# Mutating a nanobody against a CDI immunity protein

Our target was a CDI immunity protein domain-containing protein from Coriobacteriia.

Target sequence: MKKMQIVLDEEKVLREGMHDLDKMQALIDEILVDEGKLVKGENGFYYPNDYEDGFVAFMSSALILSDYDWFLDNVDTWLWYNSDDYPEDACVEDAKEFFLRNRRKTA

Starting nanobody, numbered sequentially along the chain: EVQLVESGGGLVQPGGSLRLSCAASGSNLRPAFMAWYRQAPGKGRELVAGIDDKGTTKYADSVKGRFTISRDNAKNTLYLQMNSLRPEDTAVYYCAFFIQLSGRFSLELYWGQGTLVTVSS

Folding the sequences together gives this model.
Amino acid sequence: MKKMQIVLDEEKVLREGMHDLDKMQALIDEILVDEGKLVKGENGFYYPNDYEDGFVAFMSSALILSDYDWFLDNVDTWLWYNSDDYPEDACVEDAKEFFLRNRRKTA
Amino acid sequence: EVQLVESGGGLVQPGGSLRLSCAASGSNLRPAFMAWYRQAPGKGRELVAGIDDKGTTKYADSVKGRFTISRDNAKNTLYLQMNSLRPEDTAVYYCAFFIQLSGRFSLELYWGQGTLVTVSS
Repeated sequence: MKKMQIVLDEEKVLREGMHDLDKMQALIDEILVDEGKLVKGENGFYYPNDYEDGFVAFMSSALILSDYDWFLDNVDTWLWYNSDDYPEDACVEDAKEFFLRNRRKTA
Repeated sequence: EVQLVESGGGLVQPGGSLRLSCAASGSNLRPAFMAWYRQAPGKGRELVAGIDDKGTTKYADSVKGRFTISRDNAKNTLYLQMNSLRPEDTAVYYCAFFIQLSGRFSLELYWGQGTLVTVSS
């Protein structure tokens, strides 16, 4: 996995008033950057660090995020970029759709 | 068609050790990522340790130096060696396999049913 994009649904969060947008983003960064050791870029992109295989870091962090209802309910864009094409985003998967499909199967 | 079965849980005293196993049934499995997660009563699932198809590992800070994840590719089995167990390690432990479909970028996620680990005097 080359990179991951996460963008919150800011209009929904502000309209519903149930969560603090800045606090939600800080929690996402705590999971992905502080604990997950991913590198935050622009426009909601996260990249692997130079010390770890990015796939392990992305998958372990993604499973943690997917367990939080506040995240799945309020993420607008969650994409996995697993293409080997350096200039192209030809192989993009919708992680939001994936985790909603797989949500809480252990009931 | 893929089923994951955890084993090795049980009751152990603080400072003790346990070894968890997760055996996958099915043919031609190609797991891209395998992990142990745990869930204590009233809490969400948390990562314990993960391992990819190259053997690269990641550990939660709370278990580093005490737990070791490993895999046996020939048996499609994932292991967790848990040493120096503490009461806060008490949880149901789940294995998870992410399997990438051949020739595709899609992943499939499989969970085991869980195995209980209790650390108590």

Every structure and every effect on binding here was computed, not measured.

## Aspartate 52 to tryptophan

Applied to the starting nanobody, aspartate 52 to tryptophan strongly disfavored predicted binding. In CDR2, Asp52 had rested against target Val56, close to the like charge of target Asp53. Tryptophan removed that repulsion but left no reliable docking, perhaps because of its bulk. The starting sequence remained our working design.

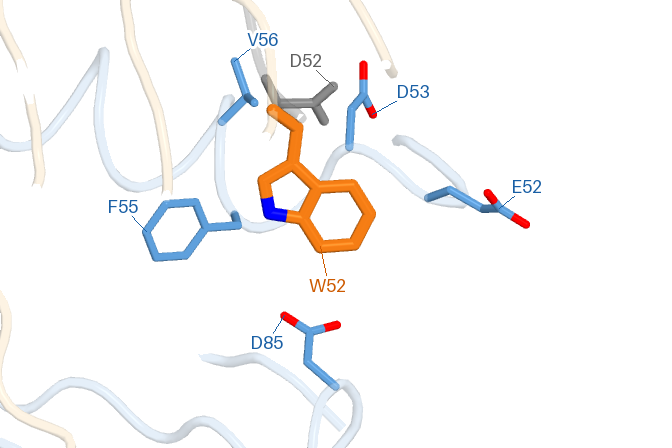
Aspartate 52 (gray) to tryptophan (orange), near target Asp53, Phe55 and Val56 (blue). Dashes in these pictures mark polar contacts in a single prediction; a bond that most other predictions lack is treated as absent in the text.

## Arginine 104 to glutamate

Arginine 104 to glutamate made predicted binding essentially no different. Neither side chain at this CDR3 position steadily touched the target, and the mutation was not kept.

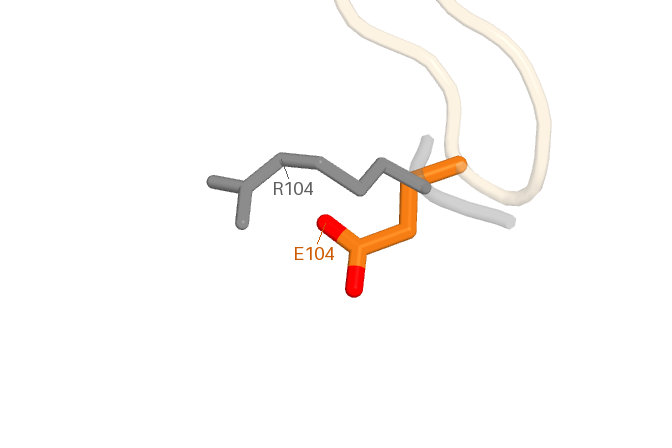
Arginine 104 to glutamate, with no target residue nearby.

## Phenylalanine 105 to tyrosine, serine 106 to proline, leucine 107 to methionine

With these CDR3 mutations, predicted affinity stayed about where it was. Tyr105 only grazed target Glu93, and Pro106 traded serine's hydrogen bond to that glutamate for packing against target Arg101. Met107 gave up leucine's packing on target Met59, Trp80 and Phe98. A new contact between binder Phe33 and target Leu63 may have helped compensate. The working design stood.

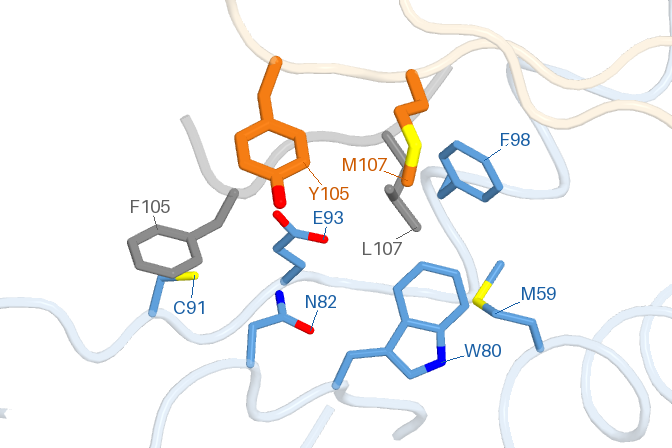
Leucine 107 to methionine and phenylalanine 105 to tyrosine, near target Met59, Trp80 and Glu93.

## Phenylalanine 33 to arginine, glycine 50 to phenylalanine, aspartate 52 to glutamate

With this trio, the modelled association seemed to deteriorate, and the binder's placement became uncertain. In CDR1, Phe33 had covered target Phe55, Val56, Met59 and Ser60. A charge plausibly suited that largely nonpolar patch poorly, though either CDR2 mutation could have contributed. All three were dropped.

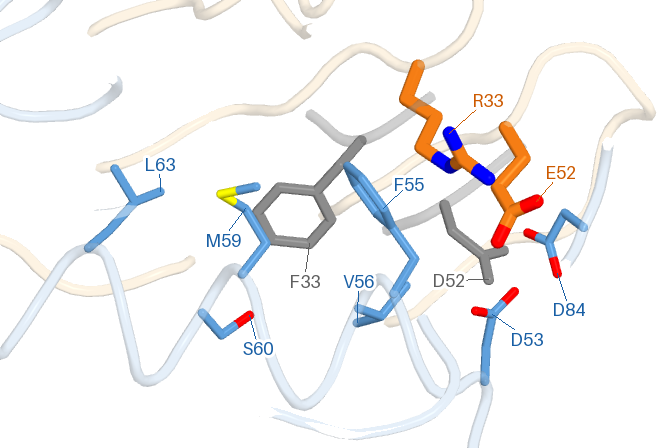
Phenylalanine 33 to arginine and aspartate 52 to glutamate, near target Asp53, Val56 and Met59.

## Glycine 50 to phenylalanine, threonine 56 to tyrosine, leucine 107 to histidine, glutamate 108 to tryptophan

This variant lost predicted affinity and was set aside. Binder Thr56 had lain against target Asp53 and Val56, and binder Leu107 against a hydrophobic cluster. Four new rings across CDR2 and CDR3 may have been hard to accommodate, but there was no dependable structure to tell us.

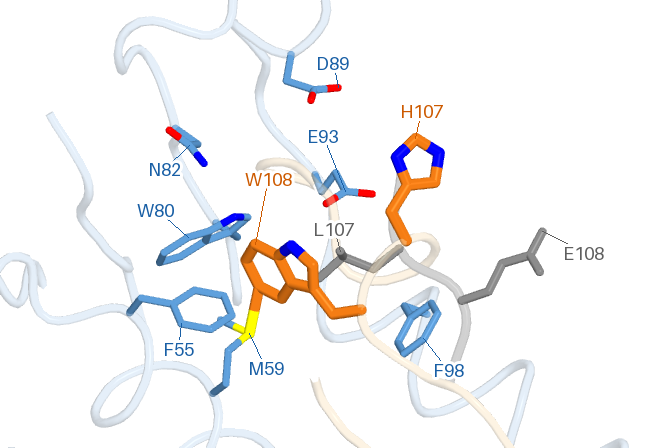
Leucine 107 to histidine and glutamate 108 to tryptophan, near target Met59, Trp80 and Phe98.

## Arginine 30 to serine

The arginine 30 to serine variant probably bound about as strongly, according to the prediction. This CDR1 position made no lasting contact either way, and arginine stayed.

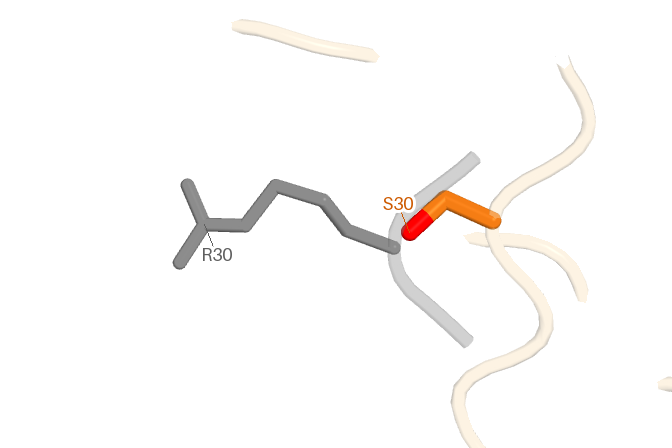
Arginine 30 to serine, with no target residue nearby.

## Phenylalanine 33 to tyrosine, lysine 58 to leucine, arginine 104 to glutamate, leucine 107 to serine

Applied to the working design, these mutations favored predicted binding, and all four were carried forward. Tyr33 preserved the ring's packing and added hydrogen bonds to target Ser60, including its backbone. In CDR2, Leu58 met target Val56 and Ala57, a natural setting for a nonpolar side chain.

Ser107 surrendered leucine's packing, while the binder's Phe98 picked up target Phe55 and Trp80. Binder Glu104 made no steady contact, and binder Asp52 no longer sat near target Asp53. The hydrogen bonds offered an appealing explanation, but this design isolated no single cause.

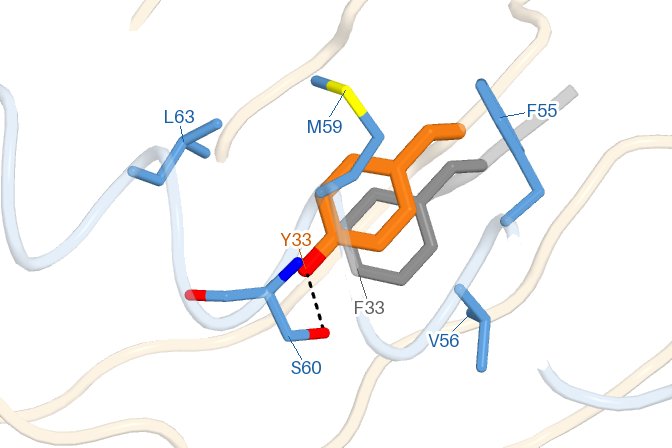
Phenylalanine 33 to tyrosine, near target Val56, Met59 and Ser60.

## Tyrosine 33 to arginine, glycine 50 to phenylalanine, leucine 109 to aspartate

These mutations made predicted binding much weaker and were discarded. No trustworthy complex emerged. In CDR3, Leu109 had nestled among target Leu63, Phe98 and Phe99, so both it and binder Tyr33 had faced hydrophobic surfaces. Burying charges there was probably costly, although binder Phe50 remained a suspect too.

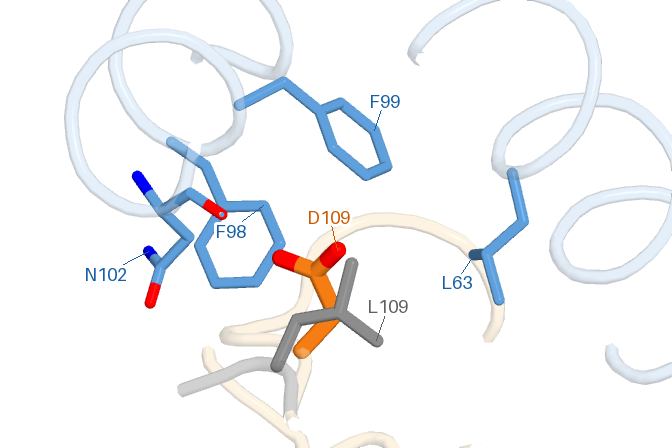
Leucine 109 to aspartate, overlaid on the earlier pose, near target Leu63, Phe98 and Phe99.

## Tyrosine 33 to leucine

With tyrosine 33 to leucine, predicted affinity fell sharply. Here we had one mutation on its own. Leucine still reached target Phe55, Val56 and Met59, but lost both packing and hydrogen bonds with target Ser60. Binder Phe98 also let go of target Phe55, and a new salt bridge from binder Arg45 to target Asp67 did not compensate. Hydrophobicity alone was apparently insufficient, and tyrosine stayed.

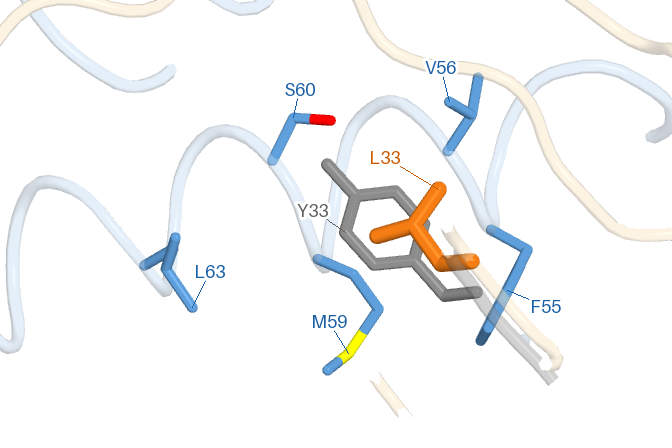
Tyrosine 33 to leucine, near target Phe55, Met59 and Ser60.

## Tyrosine 33 to tryptophan, phenylalanine 98 to proline, leucine 109 to alanine, tyrosine 110 to phenylalanine

With this set, the modelled association seemed to deteriorate badly, leaving no credible binding mode. Shrinking binder Phe98 and Leu109 presumably stripped packing from the target's hydrophobic face, and proline may have distorted the base of CDR3. None of the four was retained.

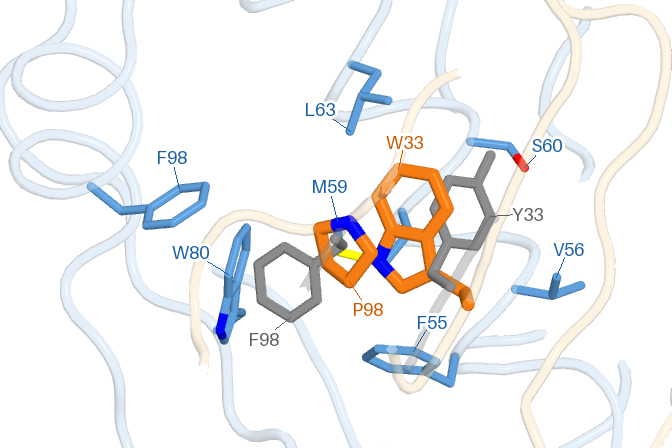
Tyrosine 33 to tryptophan and phenylalanine 98 to proline, overlaid on the earlier pose, near target Met59, Ser60 and Trp80.

## Threonine 57 to isoleucine, phenylalanine 98 to leucine, leucine 101 to glycine

This variant gained predicted affinity and became the working design. The binder's Phe98 had touched target Phe55, Met59, Trp80 and Phe98, and leucine kept only the last. Binder positions 57 and 101 had no steady partners before or after. Elsewhere, binder Asp52 and Thr56 regained target Val56, while CDR1 lost its packing on target Phe55. The contacts did not readily explain the gain.

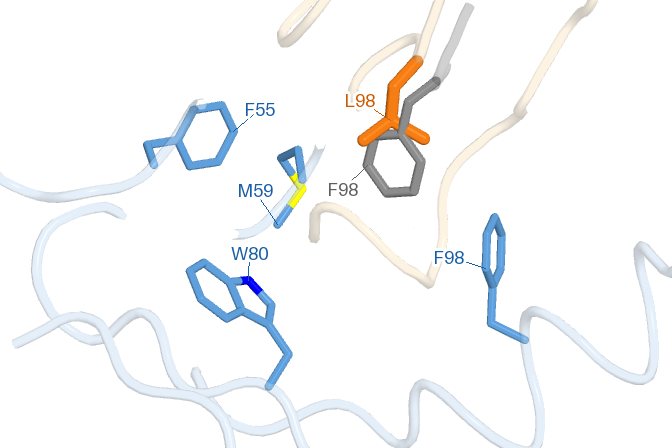
Phenylalanine 98 to leucine, near target Met59, Trp80 and Phe98.

## Proline 31 to alanine

The proline 31 to alanine variant probably bound more strongly, by the prediction, and was carried forward. Neither residue at this CDR1 position held onto the target. Yet binder Tyr33 gained target Leu63, binder Lys54 formed a salt bridge with target Asp85, and binder Ser107 made a backbone hydrogen bond with target Arg101. A salt bridge between binder Asp61 and target Lys37 disappeared. Removing proline's constraint may have let the loops settle differently.

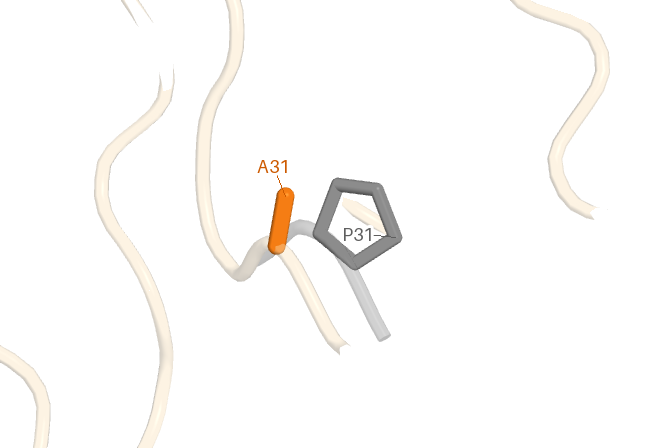
Proline 31 to alanine, with no target residue nearby.

## Tyrosine 33 to phenylalanine, aspartate 52 to glutamine, threonine 56 to isoleucine, leucine 109 to tryptophan

Applied to the working design, these mutations heavily disfavored predicted binding and were dropped. The binder could not be placed reliably. Its Phe33 lacked a hydroxyl for target Ser60, and its Trp109 may have overfilled leucine's niche, but neither effect could be separated from the CDR2 mutations beside target Val56.

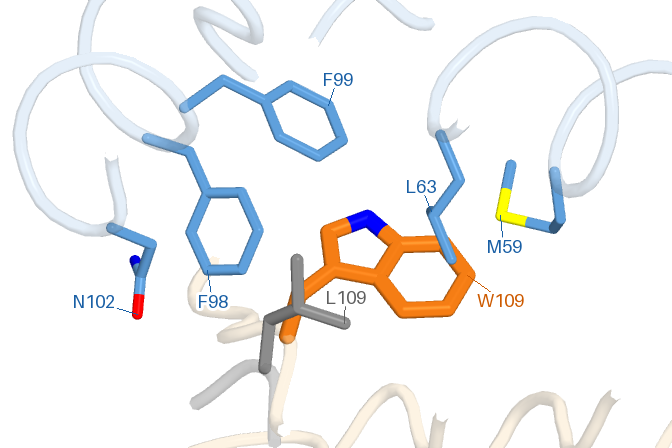
Leucine 109 to tryptophan, overlaid on the earlier pose, near target Leu63, Phe99 and Asn102.

## Aspartate 52 to arginine, glutamine 100 to tyrosine, glycine 103 to aspartate

This combination made predicted binding far weaker, even though Arg52 formed a salt bridge with target Asp53. In CDR3, Tyr100 lost glutamine's hydrogen bond to target Tyr86, and Glu104, by now engaged, lost its packing on target Phe55 and Met59. Binder Asp103 also put a negative charge where glycine had brushed target Glu93. Disturbing this loop probably outweighed the salt bridge, and the working design stood.

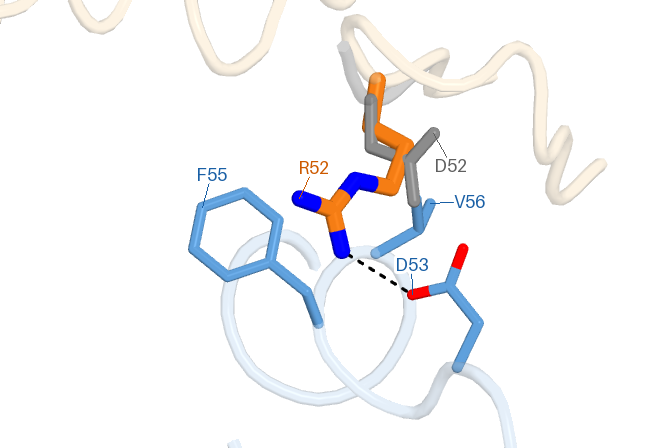
Aspartate 52 to arginine, near target Asp53, Phe55 and Val56.

## Tyrosine 33 to tryptophan, isoleucine 51 to leucine, glutamate 104 to asparagine, phenylalanine 105 to asparagine

With these mutations, predicted affinity fell steeply, and none was kept. Trp33 still hydrogen-bonded to target Ser60, and Leu51 changed little. In CDR3, however, Glu104 had hydrogen-bonded to target Trp80, Asn82 and Tyr86, and Phe105 had sat among target Met59, Trp80, Ala95, Phe98 and Phe99. Neither asparagine held any steady contact, making that pair the likelier cause.

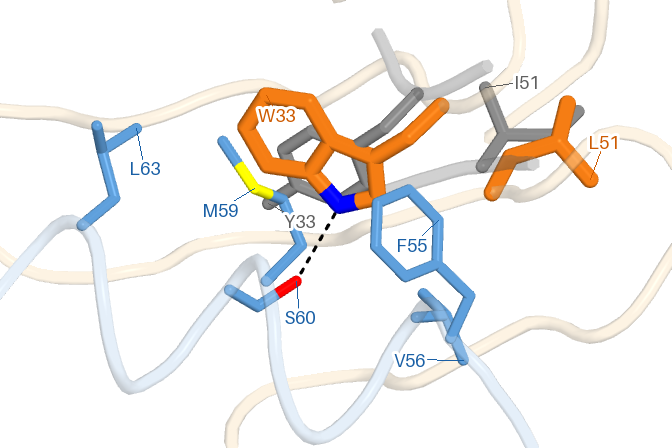
Tyrosine 33 to tryptophan and isoleucine 51 to leucine, near target Val56, Ser60 and Leu63.

## Alanine 32 to aspartate, lysine 54 to glycine, serine 102 to alanine, phenylalanine 105 to proline

With this group, the modelled association seemed to deteriorate. Gly54 forfeited the salt bridge to target Asp85. Pro105 lost phenylalanine's packing and its backbone hydrogen bond to target Glu93. Binder Asp32 settled against target Phe55, apparently too little to compensate, and the mutations were left behind.

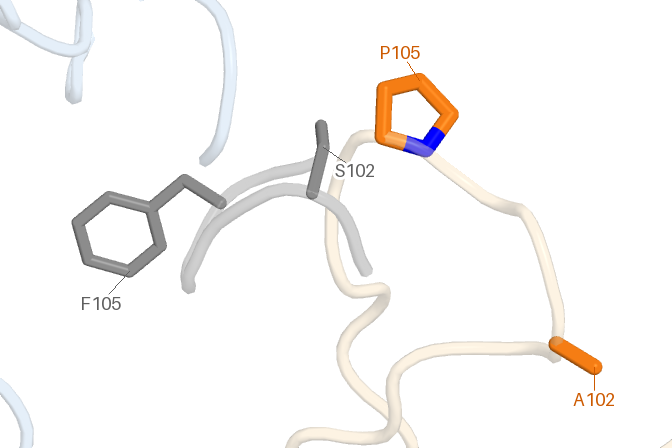
Phenylalanine 105 to proline and serine 102 to alanine, with the old binder overlaid on the new pose and no target residue nearby.

## The resulting nanobody

The best design was the one that introduced proline 31 to alanine, with predicted binding far better than at the start. It also carried Tyr33, Ile57, Leu58, Leu98, Gly101, Glu104 and Ser107.

Final sequence: EVQLVESGGGLVQPGGSLRLSCAASGSNLRAAYMAWYRQAPGKGRELVAGIDDKGTILYADSVKGRFTISRDNAKNTLYLQMNSLRPEDTAVYYCAFLIQGSGEFSSELYWGQGTLVTVSS

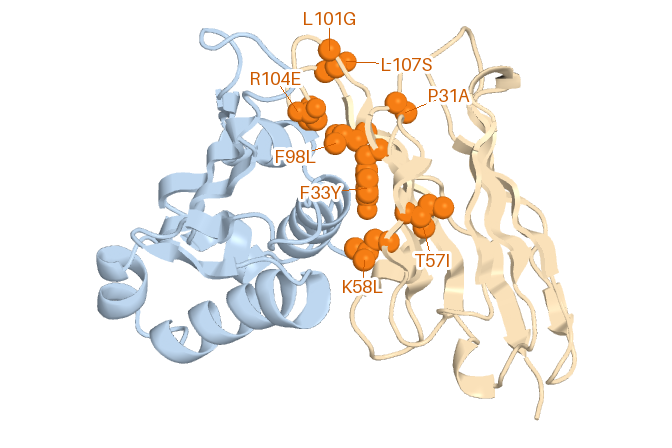
The final complex, with the target pale blue, the binder pale orange and mutated side chains as orange spheres.

So what did this target want? The predictions favored nonpolar cover for its helices, with well-placed hydrogen bonds. On the binder, that meant tyrosine at 33 reaching target Ser60, phenylalanine at 105 in the cluster around target Trp80, and leucines at 58, 98 and 109. Framework Tyr37 and Trp111 helped cover target Leu63. The preferred design also paired binder Gln100 and Glu104 with target Tyr86, and binder Lys54 with target Asp85, although Glu104 alone had made no difference.

The predictions argued most directly against leucine at binder position 33, tryptophan at 52 and proline at 31. Less directly, because those mutations came in groups, they argued against charges at 33 or 109, a bulky ring at 50, and giving up the aromatic side chain at 105.